# A minibinder for an Lrp/AsnC family regulator

The binder covers an exposed, largely hydrophobic strand and the neighbouring helices and loops of its target, a leucine-responsive regulatory protein from Bacillota. Structures and outcomes alike are computed predictions, not measurements.

Target: MDNLDLKILELLEHNGRLTHEEIGKRLNLSRPAIHQRISKLEASGIIKGYSAEIDWGAAGQGIRAFVFMNVKTTDFNDIMQRVMSIQVKGLKIEKCYRITGQWCMMLRIRASVTDQMTQLHDALLKIEGMLETFTMLILTESLQPEQAKEEV

Starting binder: MKIKITFEGKESPFDFPLVKAAIDLLTKLKEEARNSKDPDALFKSLKDIEAFTVRSSKDGSKNEVEIEIR

Folding the sequences together gives this model.
């Protein structure tokens, strides 16, 4: 991966709807050259996919939180899979991280009502090896200004 | 002001009526700030909140809710 690939990644991170022609114009490369580079980045897994940035509060999911977990296990991959398999209607587990320090794992989640938080709480504590949870409500989040300024 | 509630039991702290009411209020404040034309409205609405955390243990021995506001 070279410096042009990094520039392509930064452009796509800022606006994933840029066409290969638009990227080529910005980088002085042909559309086929951009296509080939992006295809390699996708095939190698450096580009994991594309998604919209969503204001979930505006879409009705205003409860956002980090959930830290302390676990006793010999197989963290198994517990992470069990956590990510939890289904609570109306609640989304956005990501699960294995972390260092006092806590073993962390979730980032969104929900719309507190009853969904109860369901997640109960489901987590039923997992074998789960010892405790620590939930921190997310008050606000900020994006770098250039991402925030694309919308007028 | 700091409110710290500790209890034993296997009940979810999220079922505690005070916790439900506080989360609902926080959610409504975020919605009102989002609809404001002031770009700092969300920060201004929430600037006094220092903590809102919930701890639960599987054996029910370490349950805690902490809400701290200025």

Each step alters the running best, initially this 70-residue binder. Target residues are marked as such; all others are the binder's.

## The strand pairing and helix 1

Problem 1. Can the variant with Pro13→Leu, Ile49→Met, Thr53→Ser and Val54→Thr out-bind the running best?

Solution. No, it is predicted to fall far short, with no reliable placement. Originally, Pro13 rests on target His121, Ile49 on target Leu139 and Thr53 on target Phe134 and Met136, while Val54 pairs backbones with target Thr135. No single replacement can be blamed.

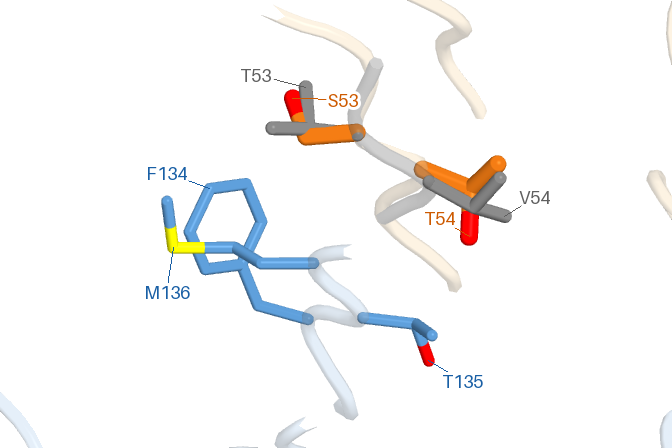
Thr53→Ser and Val54→Thr beside target Phe134, Thr135 and Met136, with old side chains gray, new ones orange and target residues blue. Dashes in these pictures mark polar contacts in a single prediction; some don't hold up in repeat predictions, and the text doesn't count them.

Problem 2. Predict the effect of Ser56→Ala on complex formation.

Solution. It is predicted to be strongly disfavoured, leaving the binder's position uncertain. Ser56, in strand 2, hydrogen-bonds to target His121 and pairs backbones with target Thr133. Alanine lacks only the hydroxyl, so that group probably anchors the strand.

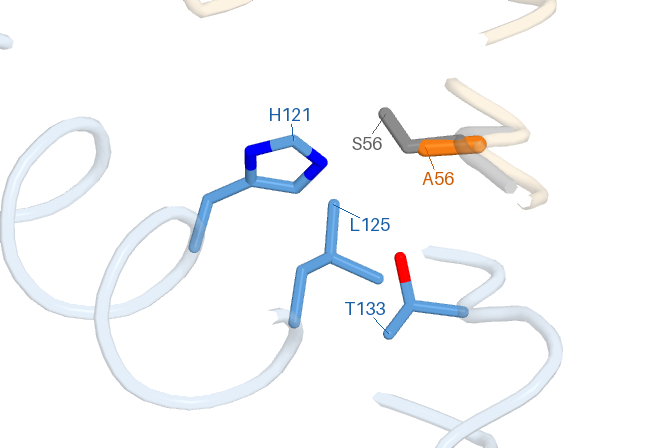
Ser56→Ala beside target His121, Leu125 and Thr133.

Problem 3. Briefly, what should Leu25→Asn, Thr27→Val and Phe43→His do to binding?

Solution. They are expected to enhance it and are carried forward. In helix 1, Thr27 only grazes target Ile63, whereas Val27 nestles against target Gly62. Positions 25 and 43 make no lasting contact. The nonpolar valine may help, though its contribution is not isolated.

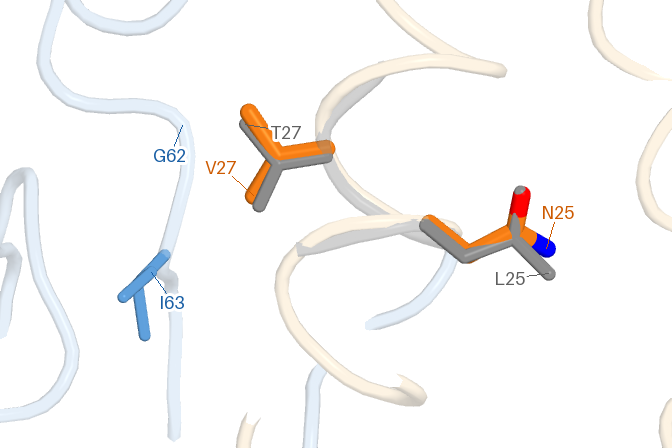
Thr27→Val and Leu25→Asn, with target Gly62 and Ile63.

## Outlying positions and flanking loops

Problem 4. Is binding gained or reduced with Glu68→Val?

Solution. Neither, by prediction, so Glu68 stays. Neither side chain at this strand 3 position engages the target.

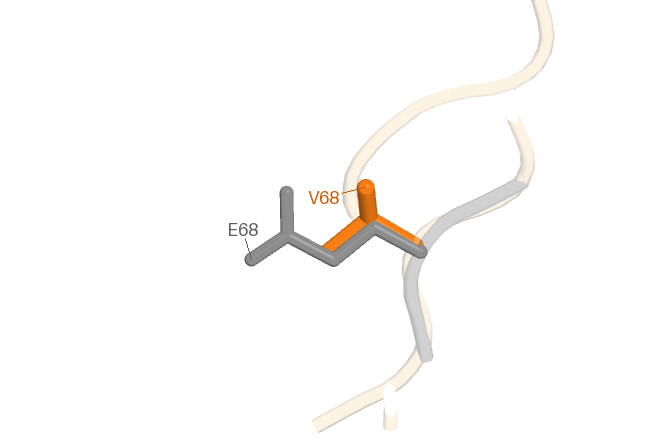
Glu68→Val, with no target residue near enough to draw.

Problem 5. Could Ile5→Met, Glu50→Leu and Lys58→Arg boost affinity?

Solution. No, predicted binding stays level, and none is kept. Positions 5 and 50 lack steady contacts. In its loop, Arg58 retains lysine's bonds to the backbone of target Ile127 and Leu131, losing the one to target Leu125 but touching target Met130.

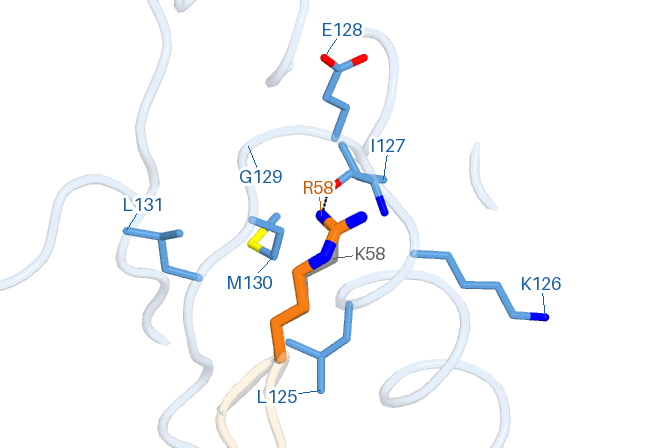
Lys58→Arg beside target residues Leu125 through Leu131.

Problem 6. Do Phe14→Leu, Leu26→Ile and Ser57→Glu weaken binding?

Solution. Yes, greatly, in the prediction. Phe14 spans target Met117, His121 and Thr135; the smaller leucine misses the last, and loop neighbours Ser12 and Pro13 lose their packing. Ile26 loses target Leu139, and Glu57 brings negative charge beside target Glu132. Poorer packing and repulsion may both contribute.

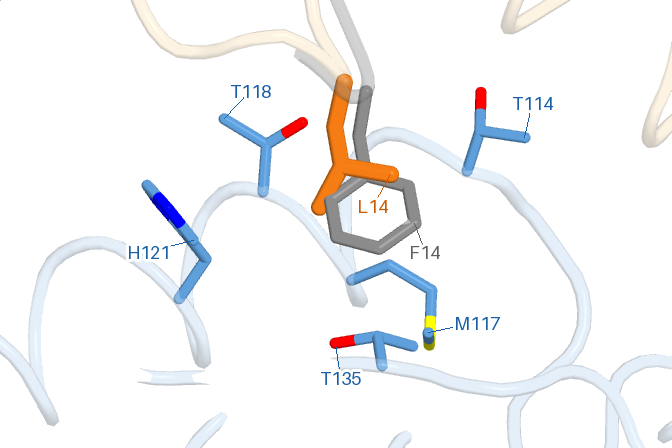
Phe14→Leu beside target Met117, His121 and Thr135.

## Around target Leu137 and Leu139

Problem 7. Can Leu26→Ala, Lys30→Arg, Phe52→Trp and Ser57→Asn outdo the running best?

Solution. No, modelled binding falls far short. Ala26 scarcely reaches target Leu137 and Leu139, which leucine covers. Arg30 keeps lysine's hydrogen bonds but not its packing on target Leu139, and Asn57 meets target Glu132. Trp52 loses the backbone pairing with target Leu137, perhaps through bulk.

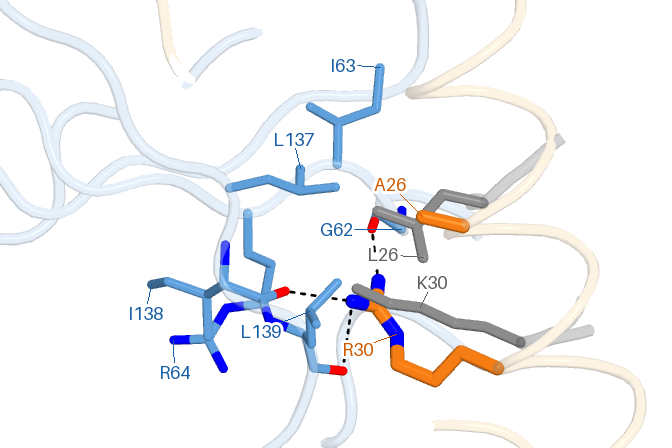
Lys30→Arg and Leu26→Ala near target Gly62, Leu137, Ile138 and Leu139.

Problem 8. Predict how Ile49→Ala affects complex formation.

Solution. It is predicted to be disfavoured. Ile49 reaches from a loop to target Leu139; alanine does not, and Phe52 also loses its pairing with target Leu137. The larger hydrophobic side chain probably steadies this end of the strand.

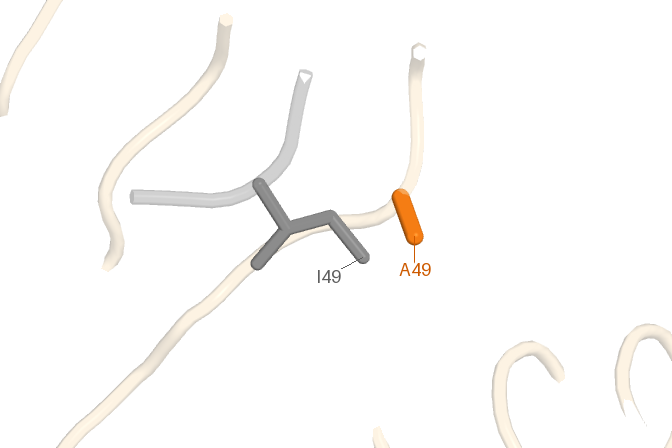
Ile49→Ala, with the old binder overlaid on the new pose and no target residue near enough to draw.

Problem 9. In short, what is expected of Val54→Tyr?

Solution. It is expected to diminish binding sharply. Tyr54 keeps the backbone bond to target Thr135 and adds packing there and on target Leu137. These contacts do not explain the loss; the ring may be too bulky here.

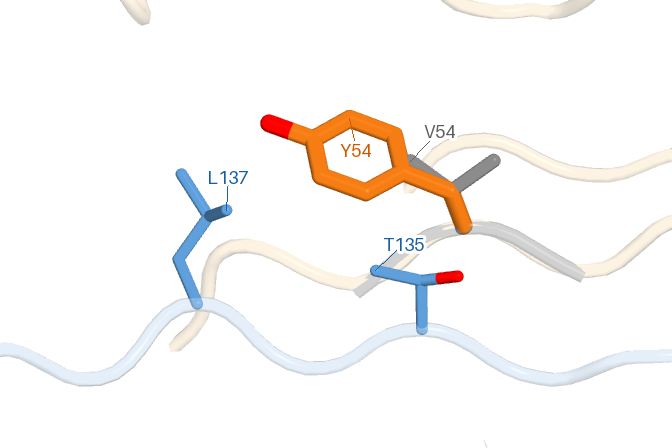
Val54→Tyr beside target Thr135 and Leu137.

Problem 10. Is binding gained or reduced with Pro13→Ile, Ile23→Asn and Val27→Gln?

Solution. Predicted binding is greatly reduced, and no dependable complex emerges. Previously, Pro13 touches target His121, Ile23 target Ile63 and Thr114, and Val27 target Gly62. Polar amides may suit helix 1's nonpolar face poorly, though losing proline could also matter.

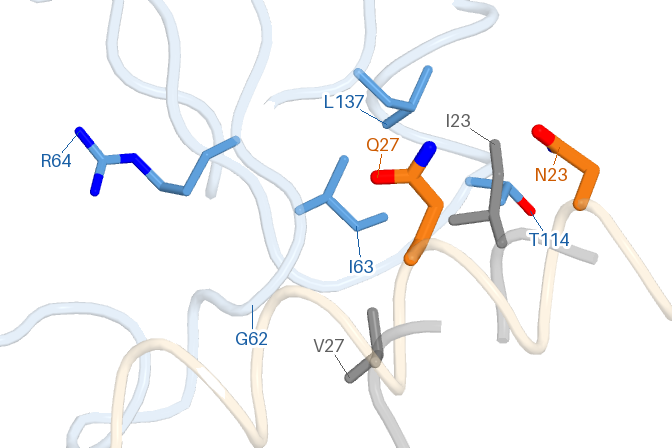
Ile23→Asn and Val27→Gln overlaid on the earlier pose, near target Gly62, Ile63 and Thr114.

Problem 11. Could Thr6→Ile, Leu46→Val, Glu50→Leu and Phe52→Val boost affinity?

Solution. Yes, a gain is predicted, and all are carried forward. Positions 6 and 50 remain uninvolved, Val46 still touches target Leu139, and Val52 preserves pairing and packing with target Leu137. Ser12 gains a hydrogen bond to target Asp122. Valine favours strands and might seat strand 2 better, but the credit cannot be divided.

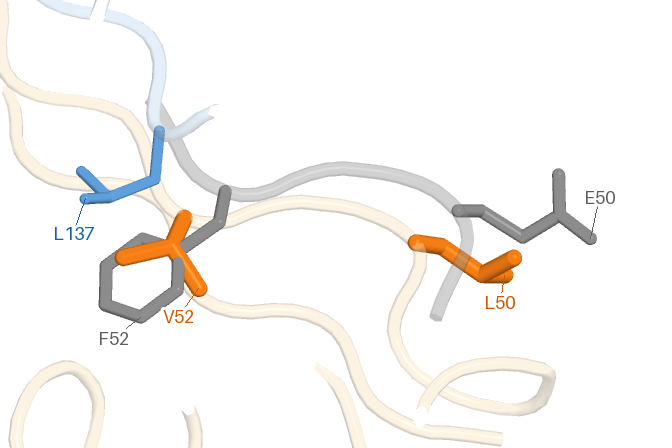
Phe52→Val and Glu50→Leu, with target Leu137.

Problem 12. Do Leu26→Ile, Lys30→Gln and Lys47→Ala weaken binding?

Solution. No, predicted binding looks unaffected; the running best stands. Ile26 now holds both target Leu137 and Leu139, and position 47 has no lasting contact. Gln30 keeps lysine's bond to the backbone of target Ile138 and adds target Leu139, suggesting that a neutral donor suffices.

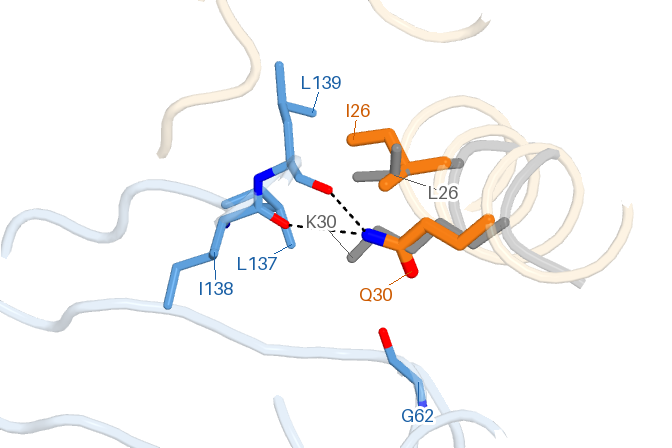
Leu26→Ile and Lys30→Gln near target Leu137, Ile138 and Leu139.

Problem 13. Can the variant with Leu26→Phe, Val46→Gln and Ser57→Ile out-bind the running best?

Solution. No, it is predicted to fall far short. Phe26 extends to target Ile138, but polar Gln46 leaves target Leu139, and Ile57 stays against charged target Glu132. Val52 loses its pairing with target Leu137, so the helices may be displacing the strand.

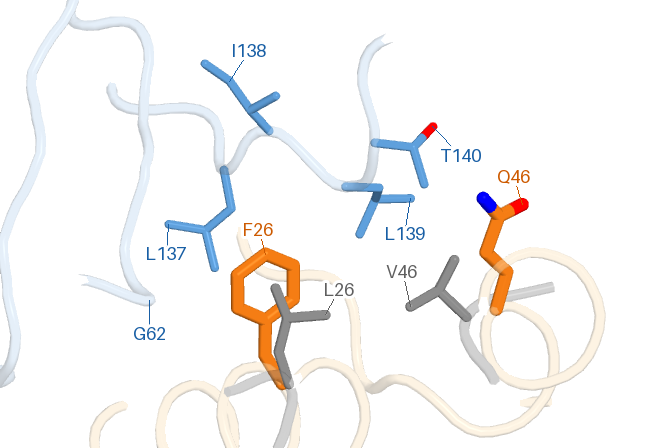
Leu26→Phe and Val46→Gln near target Leu137, Ile138, Leu139 and Thr140.

## The rim of the interface

Problem 14. Predict the effect of Glu11→Val, Ser12→Lys and Arg34→Met on complex formation.

Solution. It is predicted to be strongly disfavoured. Val11 loses a faint contact with target His121, as Pro13 loses its packing there. Lys12 turns serine's hydrogen bond with target Asp122 into a salt bridge, and Met34 still covers target Gly57 and Ala58. The contacts do not readily explain so large a loss.

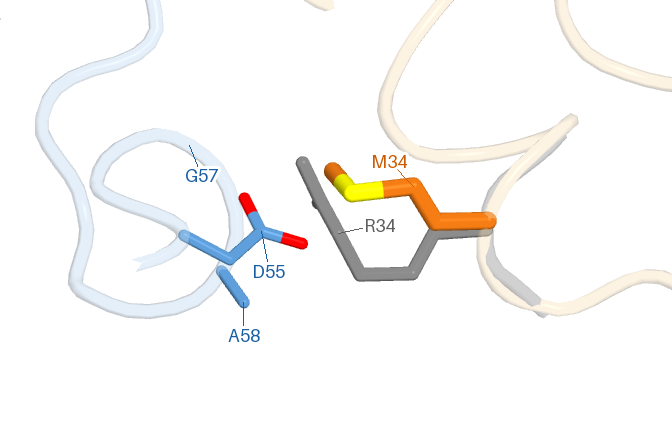
Arg34→Met beside target Asp55, Gly57 and Ala58.

Problem 15. Briefly, what should Arg34→Lys, Val52→Ile and Ser57→Ala do to binding?

Solution. They are expected to have essentially no effect and are not kept. Lys34 trades packing on target Gly57 and Ala58 for a salt bridge with target Asp55. Ile52, branched like valine, keeps its hold on target Leu137, while Ala57 only brushes target Glu132.

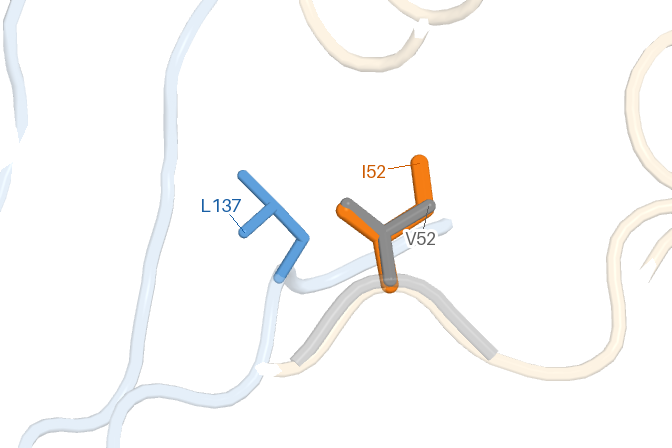
Val52→Ile beside target Leu137.

Problem 16. Is binding gained or reduced with Leu42→Val?

Solution. Gained, by prediction, and Val42 is carried forward. In helix 2, leucine presses on target Thr140, whereas valine hardly reaches it. Reduced contact does not itself explain the gain, though the shorter side chain may let the helix settle.

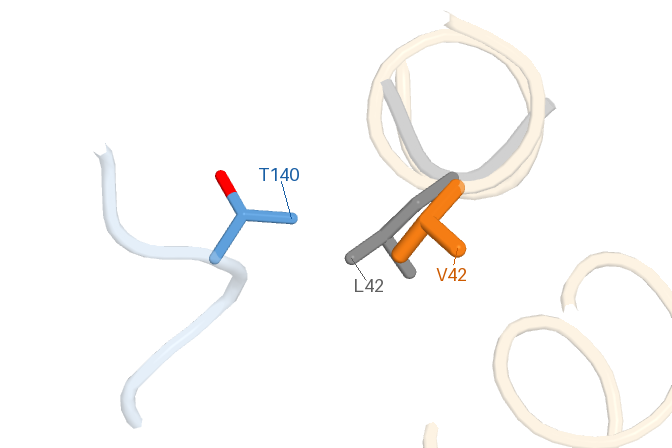
Leu42→Val beside target Thr140.

## Strand 2 and the helices

Problem 17. Could Val27→Ala, Val54→Ile, Arg55→Ala and Ser56→Asp boost affinity?

Solution. No, a large drop is predicted, without a trustworthy arrangement. Beforehand, Val27 covers target Gly62 and Ile63, and Val54 pairs with target Thr135. Arg55 lies on target Trp103 and Phe134 and forms a salt bridge with target Glu132. As step 2 suggests, losing Ser56's hydroxyl beside target His121 could alone suffice.

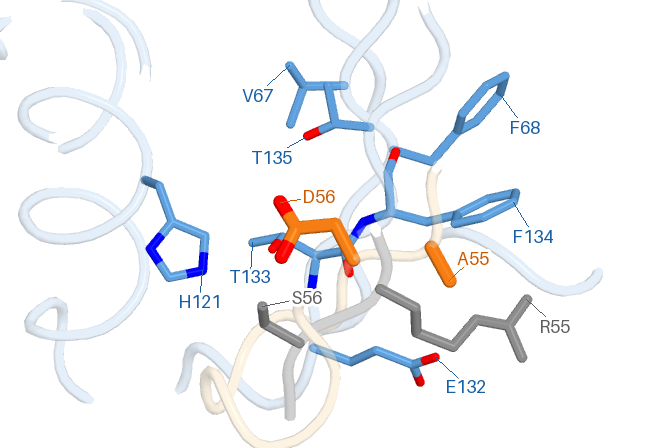
Ser56→Asp and Arg55→Ala overlaid on the earlier pose, near target His121, Glu132 and Phe134.

Problem 18. Do Asp40→Asn, Val42→Ile, Val52→Phe and Lys58→Arg weaken binding?

Solution. Yes, predicted binding drops steeply. Position 40 stays uninvolved, Ile42 still skims target Thr140, and Phe52 keeps valine's contacts with target Leu137. Arg58 loses the bond to target Leu125's backbone, as in the neutral step 5. These modest changes leave the drop unexplained, though enlarging positions 42 and 52 runs against earlier gains.

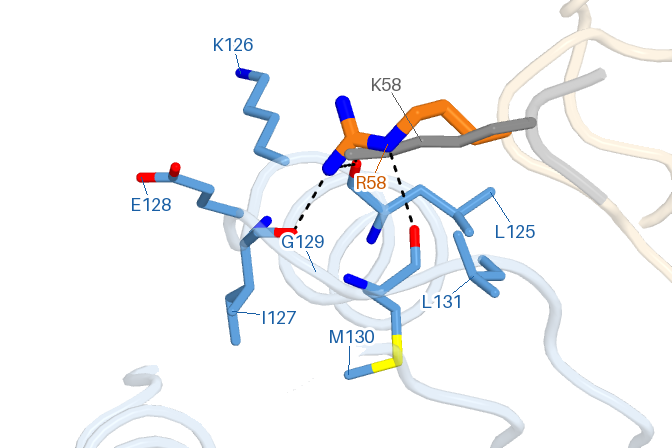
Lys58→Arg beside target residues Leu125 through Leu131.

Problem 19. Can Leu26→Tyr, Arg34→Gly and Ile49→Ser outdo the running best?

Solution. No, computed binding falls far short. Tyr26 adds hydrogen bonds to the backbone of target Gly62, Arg64 and Ile138. However, Gly34 abandons target Asp55, Gly57 and Ala58, and Ser49 scarcely meets target Leu139, echoing step 8. These losses may outweigh the new bonds.

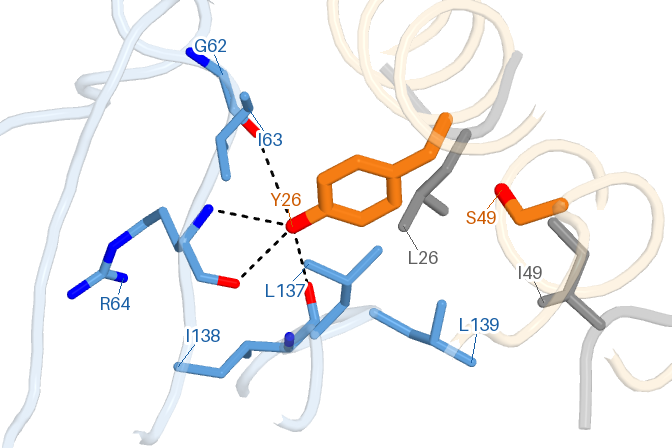
Leu26→Tyr and Ile49→Ser near target Gly62, Arg64, Ile138 and Leu139.

## What this target wants

The overall best comes from step 16 and includes the replacements of steps 3 and 11. It is predicted to bind far better than the starting binder.

Final binder: MKIKIIFEGKESPFDFPLVKAAIDNLVKLKEEARNSKDPDAVHKSVKDILAVTVRSSKDGSKNEVEIEIR

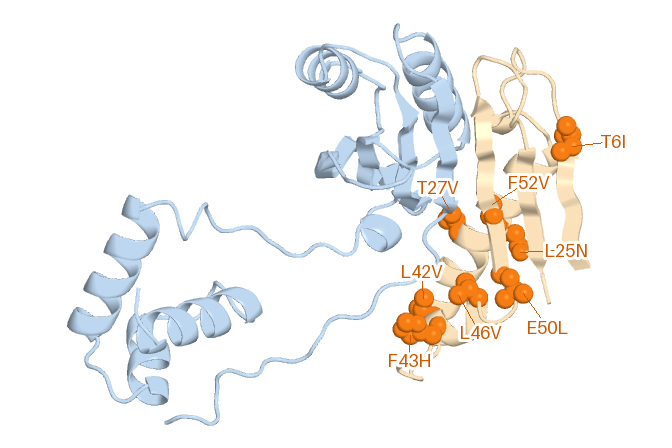
The final complex, with the target pale blue, the binder pale orange and side chains that differ from the start as orange spheres.

The predictions favour a strand paired along target Thr133 to Leu137. Single replacements support serine at 56 for target His121, compact valine at 54, isoleucine at 49 for target Leu139, and valine over leucine at 42.

Evidence from combined replacements is less certain. It favours valine or isoleucine at 52, aliphatic side chains at 23, 26 and 27, Pro13 and Phe14 against the target's helix, a hydrogen-bond donor at 30, and positive charge at 34 and 55 near target Asp55 and Glu132.

The predictions discourage aromatic bulk at 26, 52 and 54, negative charge at 57, and small or polar side chains facing target Leu139. Extra contacts alone do not ensure better predicted binding.